The target is a DNA-binding protein from Alphaproteobacteria, possibly a single domain of it, and the binder is a nanobody (VHH).

Target sequence: MMKLRTAAQYCDLAPANFMREVAAGRLSLPVQLGGDDHWDREALDLDLSRLSGAVDDWRKDQPGLAAA

Starting nanobody: QVQLQESGGGLVQAGGSLRLSCTASGRTSSIKAAGWFRQAPGKDREFVAAILLRQGVSDNAGSVKGRFTISRDNAKNTVYLQMNSLKPEDTAVYYCAAAGPGGRGGLEGYDYWGQGTQVTVSS

Predicted starting complex, target first:
């Protein structure tokens, strides 16, 4: 679990840019731990793999959400 | 659980403006992010804009950057999408969506969805 500075550095982003990617939904949302936002490293790894094209873009292949 | 209700859709001429509203009810304190998605007939649902409710940080899809603005009013549990300079290609059903703590990146991180509101932009 990483706080903002560490999580942003892990993704090689300035903290403001890291939060913009979280807002965009490209990076996972944090959880509260000890009164601060913390990010799971493995969740960020999966996010980065998806963005690099290593994981299929599931948004295109999710028909159940379209029916809702 | 959380329920989302969109409003503000309708018919508008190209170049015009609309403001969509999304009001949350239920366990709204669990919502950490909210956003707008849209789906035109025969197309995949696409991201439009989203905002982190506590931080106020937002982002827009490139196709709407400079024209659409997302904002929030946490006291009213409401998120807005101001749509300016509307084009016929903006015609779609617009869905409000919300995510709780630890939501994964991508669409699967959004747990709550509204029913959608139709926006039609005539030429």
């Amino acid at each position: 679990m990483m706080k903002l500075r560490t999580a942003a550095q892990y993704c090689d982003l300035a903290p403001a840019n890291f939060m913009r990617e979280v807002a965009a939904g490209r990076l996972s949302l944090p959880v509260q731990l000890g009164g601060d936002d913390h990010w799971d490293r493995e969740a960020l790894d999966l996010d980065l793999s998806r963005l690099s094209g290593a994981v299929d873009d599931w948004r295109k292949d999710q028909p159940g959400l379209a029916a809702a | 659980q959380v329920q989302l209700q969109e409003s503000g859709g309708g018919l508008v001429q190209a170049g015009g403006s609309l403001r969509l509203s999304c009001t949350a009810s239920g366990r709204t304190s669990s919502i950490k992010a909210a956003g707008w998605f849209r789906q035109a007939p025969g197309k995949d649902r696409e991201f439009v804009a989203a905002i982190l409710l506590r931080q106020g940080v937002s982002d827009n899809a490139g196709s709407v950057k400079g024209r659409f603005t997302i904002s929030r009013d946490n006291a009213k549990n409401t998120v807005y999408l101001q749509m300016n300079s509307l084009k016929p290609e903006d015609t779609a059903v617009y869905y409000c969506a919300a995510a709780g703590p630890g939501g994964r990146g991508g669409l699967e991180g959004y747990d709550y969805w509204g029913q959608g509101t139709q926006v039609t932009v005539s030429s």

The site on the target includes a helical face from Ala16 to Ala24, the loop and strand from Gly25 to Gln32, the acidic pair Asp36 and Asp37, helix residues Asp47 and Arg50, and the tail from Asp61 onward. All structures and outcomes here are computed, not measured, with binding assessed from models of the complex. Numbering is sequential along each chain and follows no antibody scheme. Each trial edits the current lead and is compared with it.

## Trial 1: L107M

Leu107 in CDR3 becomes methionine. The starting design has no reliable placement on the target, so its contacts are unknown. The edit is predicted to be neutral and is dropped, with the placement still unresolved.

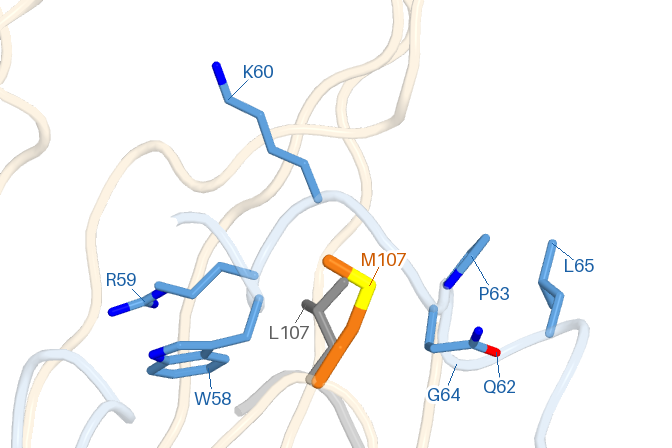
L107M, with the old side chain gray, the new one orange, and target residues including Trp58, Gln62 and Pro63 blue. In every panel, a dashed line is a polar contact in that particular model; the description keeps to bonds found in a majority of the models.

## Trial 2: E108M

Methionine replaces CDR3's Glu108, whose partners are likewise unknown. Predicted binding is about the same, and the starting design stays. Removing this charge does not settle the pose.

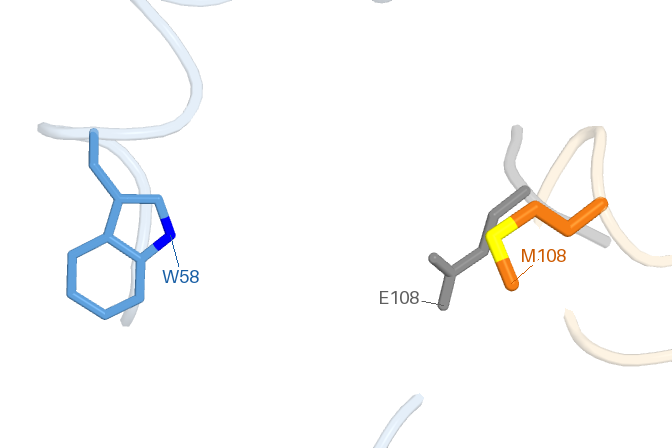
E108M beside target Trp58.

## Trial 3: G105S

Gly105, also in CDR3 and without assignable contacts, becomes serine. The variant is neither a better nor a poorer predicted binder and is set aside. Its docking remains uncertain.

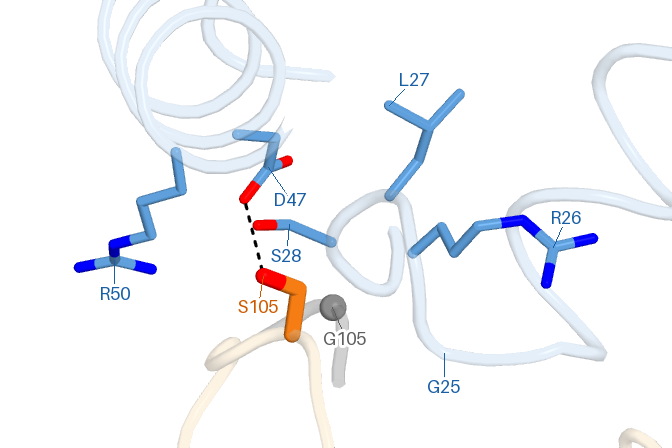
G105S with target Gly25 to Ser28, Asp47 and Arg50.

## Trial 4: Q55Y

In CDR2, Gln55, which has no established partners, becomes tyrosine. This is a better predicted binder and becomes the current lead. A defined pose appears, with Tyr55 lying against target Met19 and hydrogen-bonding to target Asp37. Tyrosine probably suits this spot because it offers a ring to the methionine and a hydroxyl to the carboxylate.

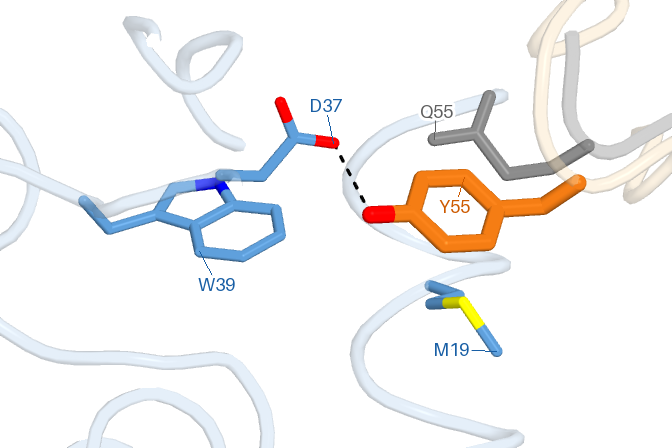
Q55Y with target Met19, Asp37 and Trp39.

## Trial 5: Y55S+G102L

Serine replaces Tyr55, the partner of target Met19 and Asp37, and leucine replaces CDR3's Gly102, which shares a backbone hydrogen bond with target Pro30. The pair is predicted to be very harmful and is discarded. The pose becomes uncertain again, perhaps through loss of the ring, crowding at the glycine, or both.

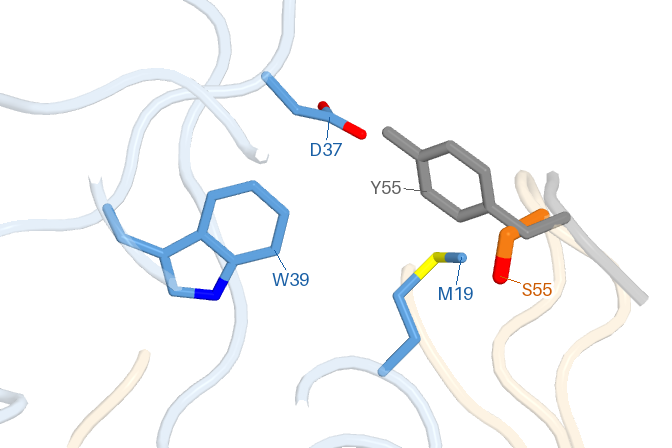
Y55S, laid onto the earlier design's pose, with target Met19, Asp37 and Trp39.

## Trial 6: G105A

Gly105, which only grazes target Gly25, Ser28 and Arg50, becomes alanine. The edit is predicted to be helpful and is kept. Ala105 rests against target Arg26 and Leu27 and makes a backbone hydrogen bond to target Ser28, although binder Arg104 leaves target Ala43. The methyl group may fill a small gap.

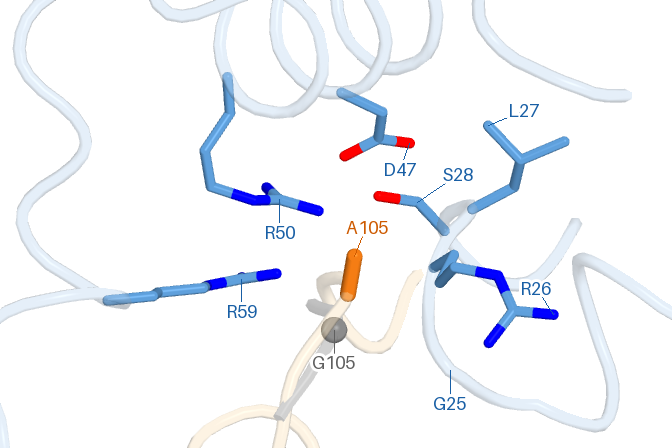
G105A, with the old binder laid onto the new pose, near target Gly25 to Ser28 and Arg50.

## Trial 7: R54H+P101L

CDR2's Arg54, salt-bridged to target Asp36 and Asp37, becomes histidine, while CDR3's Pro101, lightly touching target Pro30 and Val31, becomes leucine. A far poorer predicted binder results, and neither edit is kept. His54 only brushes target Asp37, and Leu101 skims target Pro30 and Gln32. Histidine is shorter and mostly uncharged, so the lost salt bridges are a plausible cause, though the proline edit may contribute.

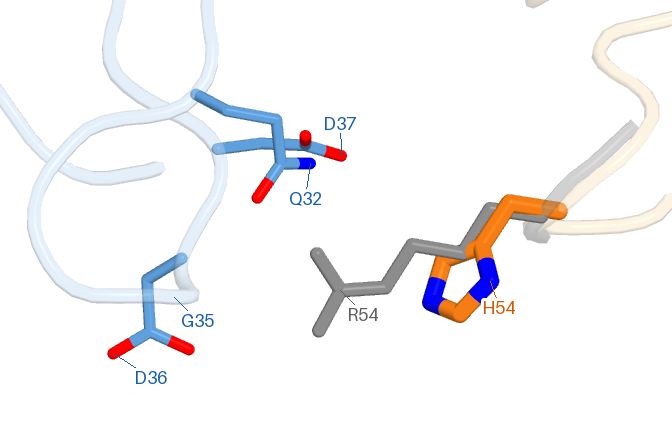
R54H with target Gln32, Asp36 and Asp37.

## Trial 8: P101M

Pro101, at the edge of target Pro30 and Val31, changes alone to methionine. This is predicted to be harmful, so proline stays. Met101 packs against target Val31 and Gln32, a gain in contact that does not explain the result. Proline's rigidity may help shape CDR3.

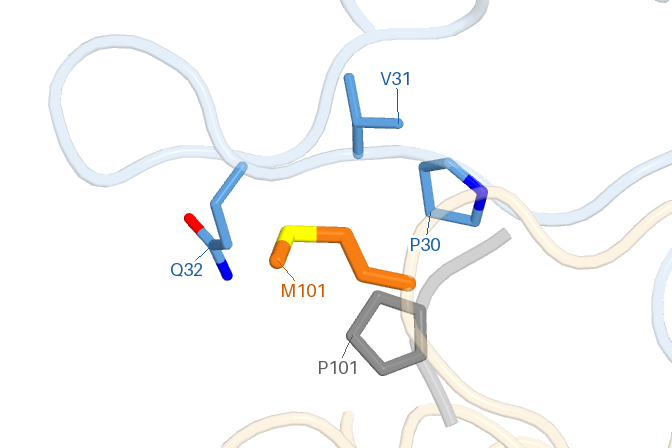
P101M with target Pro30, Val31 and Gln32.

## Trial 9: D59S

Asp59 in CDR2, which sits against target Ala23 and Ala24, becomes serine. The variant is a better predicted binder and takes over as the current lead. Ser59 touches the same alanines, and the pose shifts. A small neutral residue is probably easier to bury against this nonpolar patch than a carboxylate.

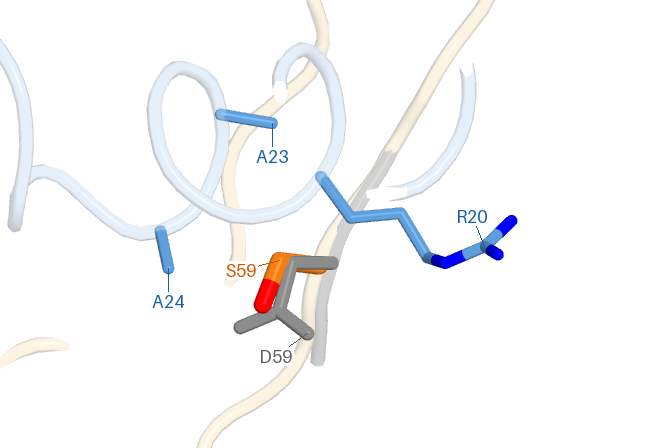
D59S with target Arg20, Ala23 and Ala24.

## Trial 10: Y55Q

Tyr55, packed on target Met19 and hydrogen-bonded to target Asp37, reverts to glutamine. The reversal is predicted to be very harmful and is rejected. Gln55 keeps both contacts, but binder Lys32 loses its packing on target Leu29 and its salt bridge to target Asp37, and binder Arg54 loses its bridge to target Asp36. The ring seems to help position its neighbors.

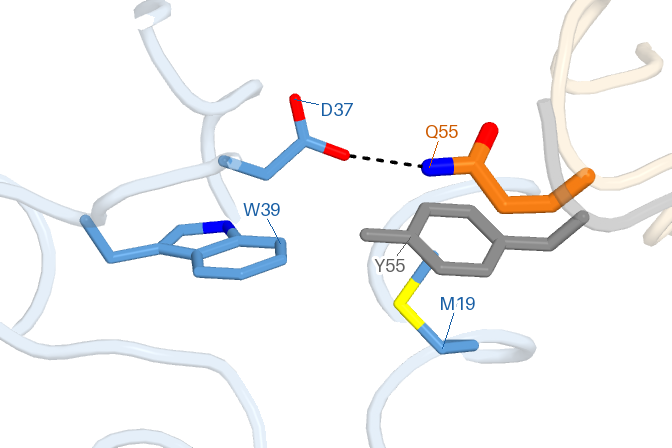
Y55Q with target Met19, Asp37 and Trp39.

## Trial 11: L52F

Phenylalanine replaces CDR2's Leu52, which nestles against target Met19, Val22 and Ala23. This gives a far poorer predicted binder, and leucine stays. Phe52 keeps target Met19 and Val22 but trades Ala23 for Pro30 and Trp39. Binder Lys32 and Pro101 lose their packing on target Leu29 and Val31, and binder Glu108 loses a salt bridge to target Arg50. The larger ring probably displaces the surrounding loops.

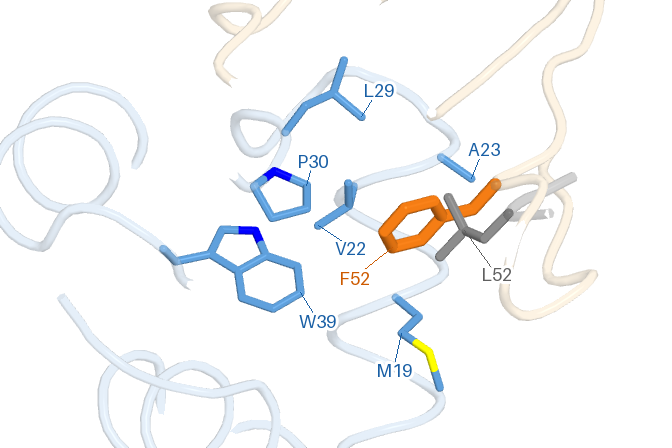
L52F with target Met19, Val22, Ala23, Pro30 and Trp39.

## Trial 12: G102N

Gly102, whose backbone bonds to that of target Pro30, becomes asparagine. The edit is predicted to be harmful and is dropped. Asn102 only skims target Pro30 and Val31. The hydrogen bond is gone, as are the contacts of binder Pro101 and Glu108 with target Val31 and Arg50. A side chain here likely holds the backbones apart.

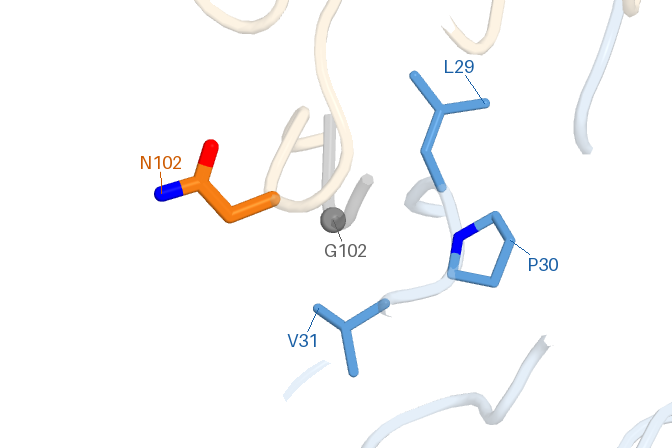
G102N with target Leu29, Pro30 and Val31.

## Trial 13: V57A

CDR2's Val57, in contact with target Met19 and Arg20, is trimmed to alanine. This is predicted to be harmless but brings no gain, so valine stays. Ala57 still reaches target Met19, suggesting that the contact with target Arg20 matters little.

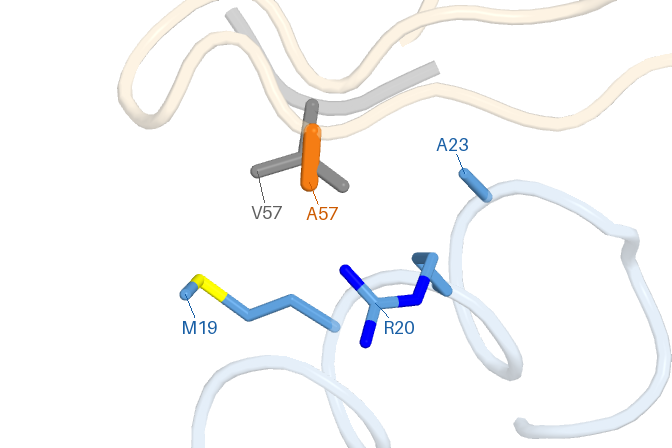
V57A with target Met19, Arg20 and Ala23.

## Trial 14: V57F+A105N

Val57, on target Met19 and Arg20, becomes phenylalanine, and Ala105, on target Arg26 to Ser28, becomes asparagine. The combination is a poorer predicted binder and is not kept. Phe57 meets target Ala16 and Met19, while Asn105 only brushes target Ser28, Asp47 and Arg50. Some packing is gained elsewhere and some lost, and binder Gly106 loses its backbone bond to target Gly25. Either larger residue could be unsettling the fit.

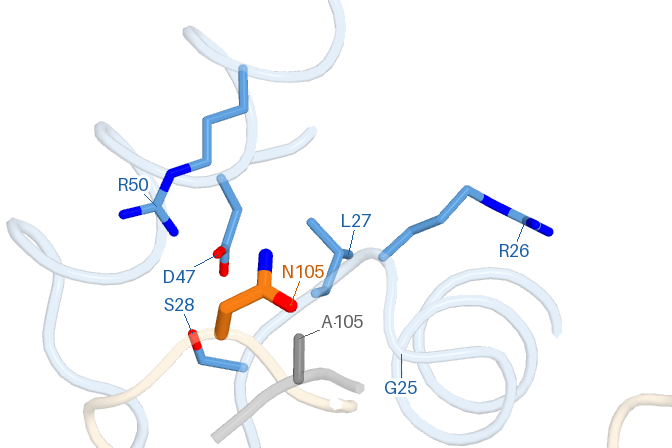
A105N with target Gly25 to Ser28, Asp47 and Arg50.

## Trial 15: K32S+G106N

Serine replaces CDR1's Lys32, which packs on target Leu29, hydrogen-bonds to target Gln32 and salt-bridges to target Asp37. Asparagine replaces CDR3's Gly106, backbone-bonded to target Gly25. Together they are predicted to be helpful, and both enter the current lead.

Ser32 hardly reaches target Leu29 and Pro30, but the pose shifts and Asn106 lies against target Asp61 and Gln62. Binder framework residues Phe37 and Phe47 now meet target Gln62, and Phe47 bonds backbone to backbone with target Pro63. Engaging the tail apparently outweighs the lost lysine contacts and the reduced packing on target Ala24, Arg26 and Leu29, though neither edit can be credited alone.

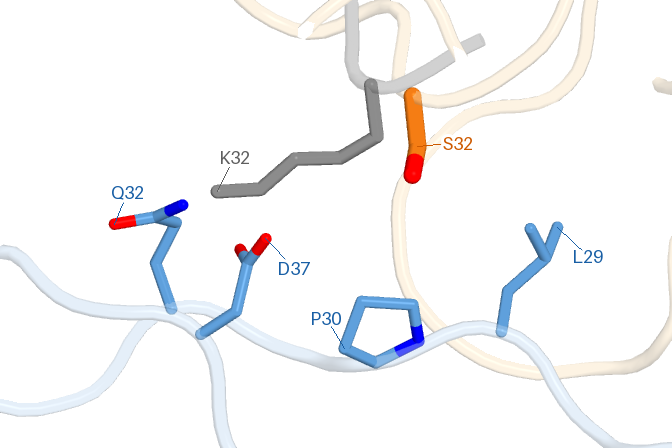
K32S with target Leu29, Pro30, Gln32 and Asp37.

## Trial 16: S32M+L52M

Methionines replace Ser32, just touching target Leu29 and Pro30, and Leu52, seated on target Met19, Val22 and Ala23. The result is a poorer predicted binder and is discarded. Met32 makes only glancing contacts, while Met52 adds target Leu29. Despite new packing elsewhere, the framework's hold on the target's tail loosens, and binder Arg54 loses its bridge to target Asp36. One or both longer side chains may nudge the binder out of register.

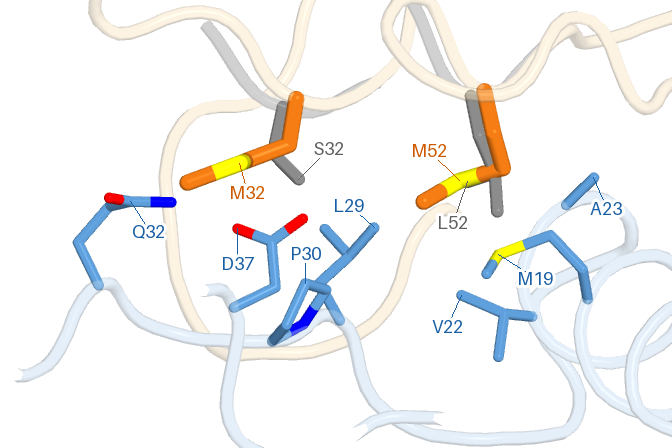
S32M+L52M with target Met19, Val22, Ala23, Leu29 and Pro30.

## Trial 17: R54Y+Y55F

Arg54, paired with target Asp36 and Asp37, becomes tyrosine, and Tyr55, on target Met19 and Asp37, becomes phenylalanine. These edits are predicted to be very harmful and are dropped. No dependable pose remains. Removing both the charge and the position 55 hydroxyl probably leaves the aspartates without suitable partners, but each edit's share is unknown.

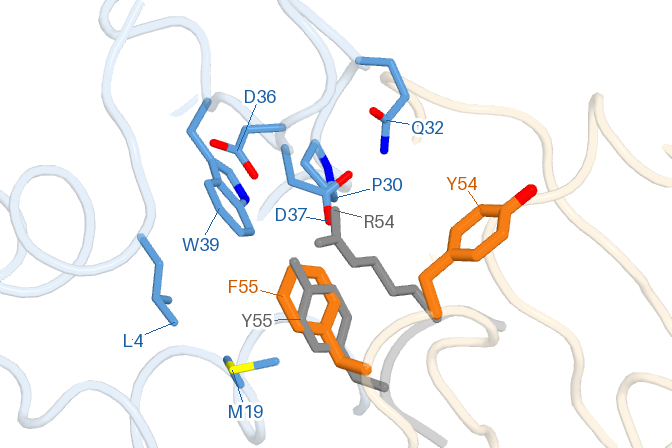
R54Y+Y55F with target Met19, Asp36, Asp37 and Trp39.

## Trial 18: G103S

CDR3's Gly103, backbone-bonded to target Leu29, becomes serine. The variant is a far poorer predicted binder, so glycine stays. The bond survives and binder Ala33 regains target Leu29, but binder Phe37 and Phe47 lose their contacts with target Gln62 and Pro63. Local contacts do not explain this; glycine may allow a loop shape that lets the framework reach the tail.

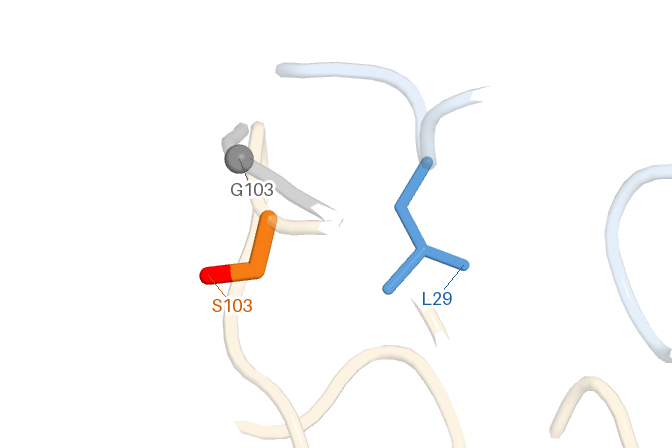
G103S beside target Leu29.

## The resulting design

The best design, from trial 15, carries K32S+Q55Y+D59S+G105A+G106N. It is a far better predicted binder than the start, and its interface is modelled with confidence.

Final sequence: QVQLQESGGGLVQAGGSLRLSCTASGRTSSISAAGWFRQAPGKDREFVAAILLRYGVSSNAGSVKGRFTISRDNAKNTVYLQMNSLKPEDTAVYYCAAAGPGGRANLEGYDYWGQGTQVTVSS

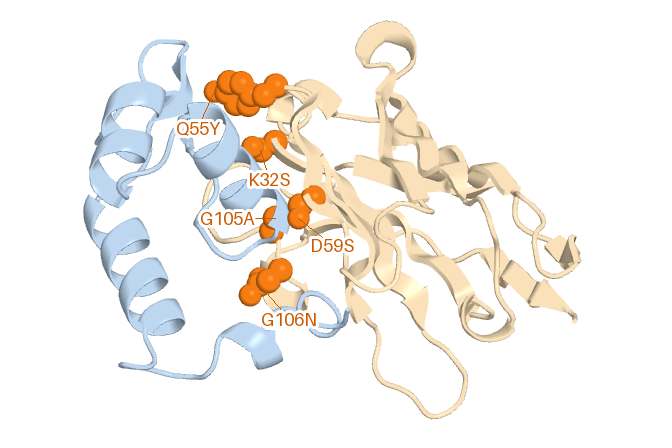
The final complex, with the target pale blue, the binder pale orange, and side chains that differ from the start as orange spheres.

## What this target wants

In CDR2, the predictions favor a long, positive Arg54 facing target Asp36 and Asp37, and an aromatic, hydrogen-bonding Tyr55 spanning target Met19 and Asp37. Against the target's helix they favor a medium-sized aliphatic Leu52 and a small neutral Ser59, while position 57 accepts valine or alanine.

In CDR3, they favor Pro101, Gly102 and Gly103, which lay the backbone along target Leu29 to Val31, and a compact Ala105. Ser32 and Asn106 are favored as a pair, in a pose where binder Phe37, Phe47 and Leu107 engage the target's tail and binder Arg104 forms salt bridges with target Asp47 and Asp61.

The predictions argue against stripping the acidic pair of its partners, removing the ring at binder position 55, putting a ring at 52 or aspartate at 59, and altering positions 101 to 103. Extra local packing is not expected to help when it costs contacts elsewhere.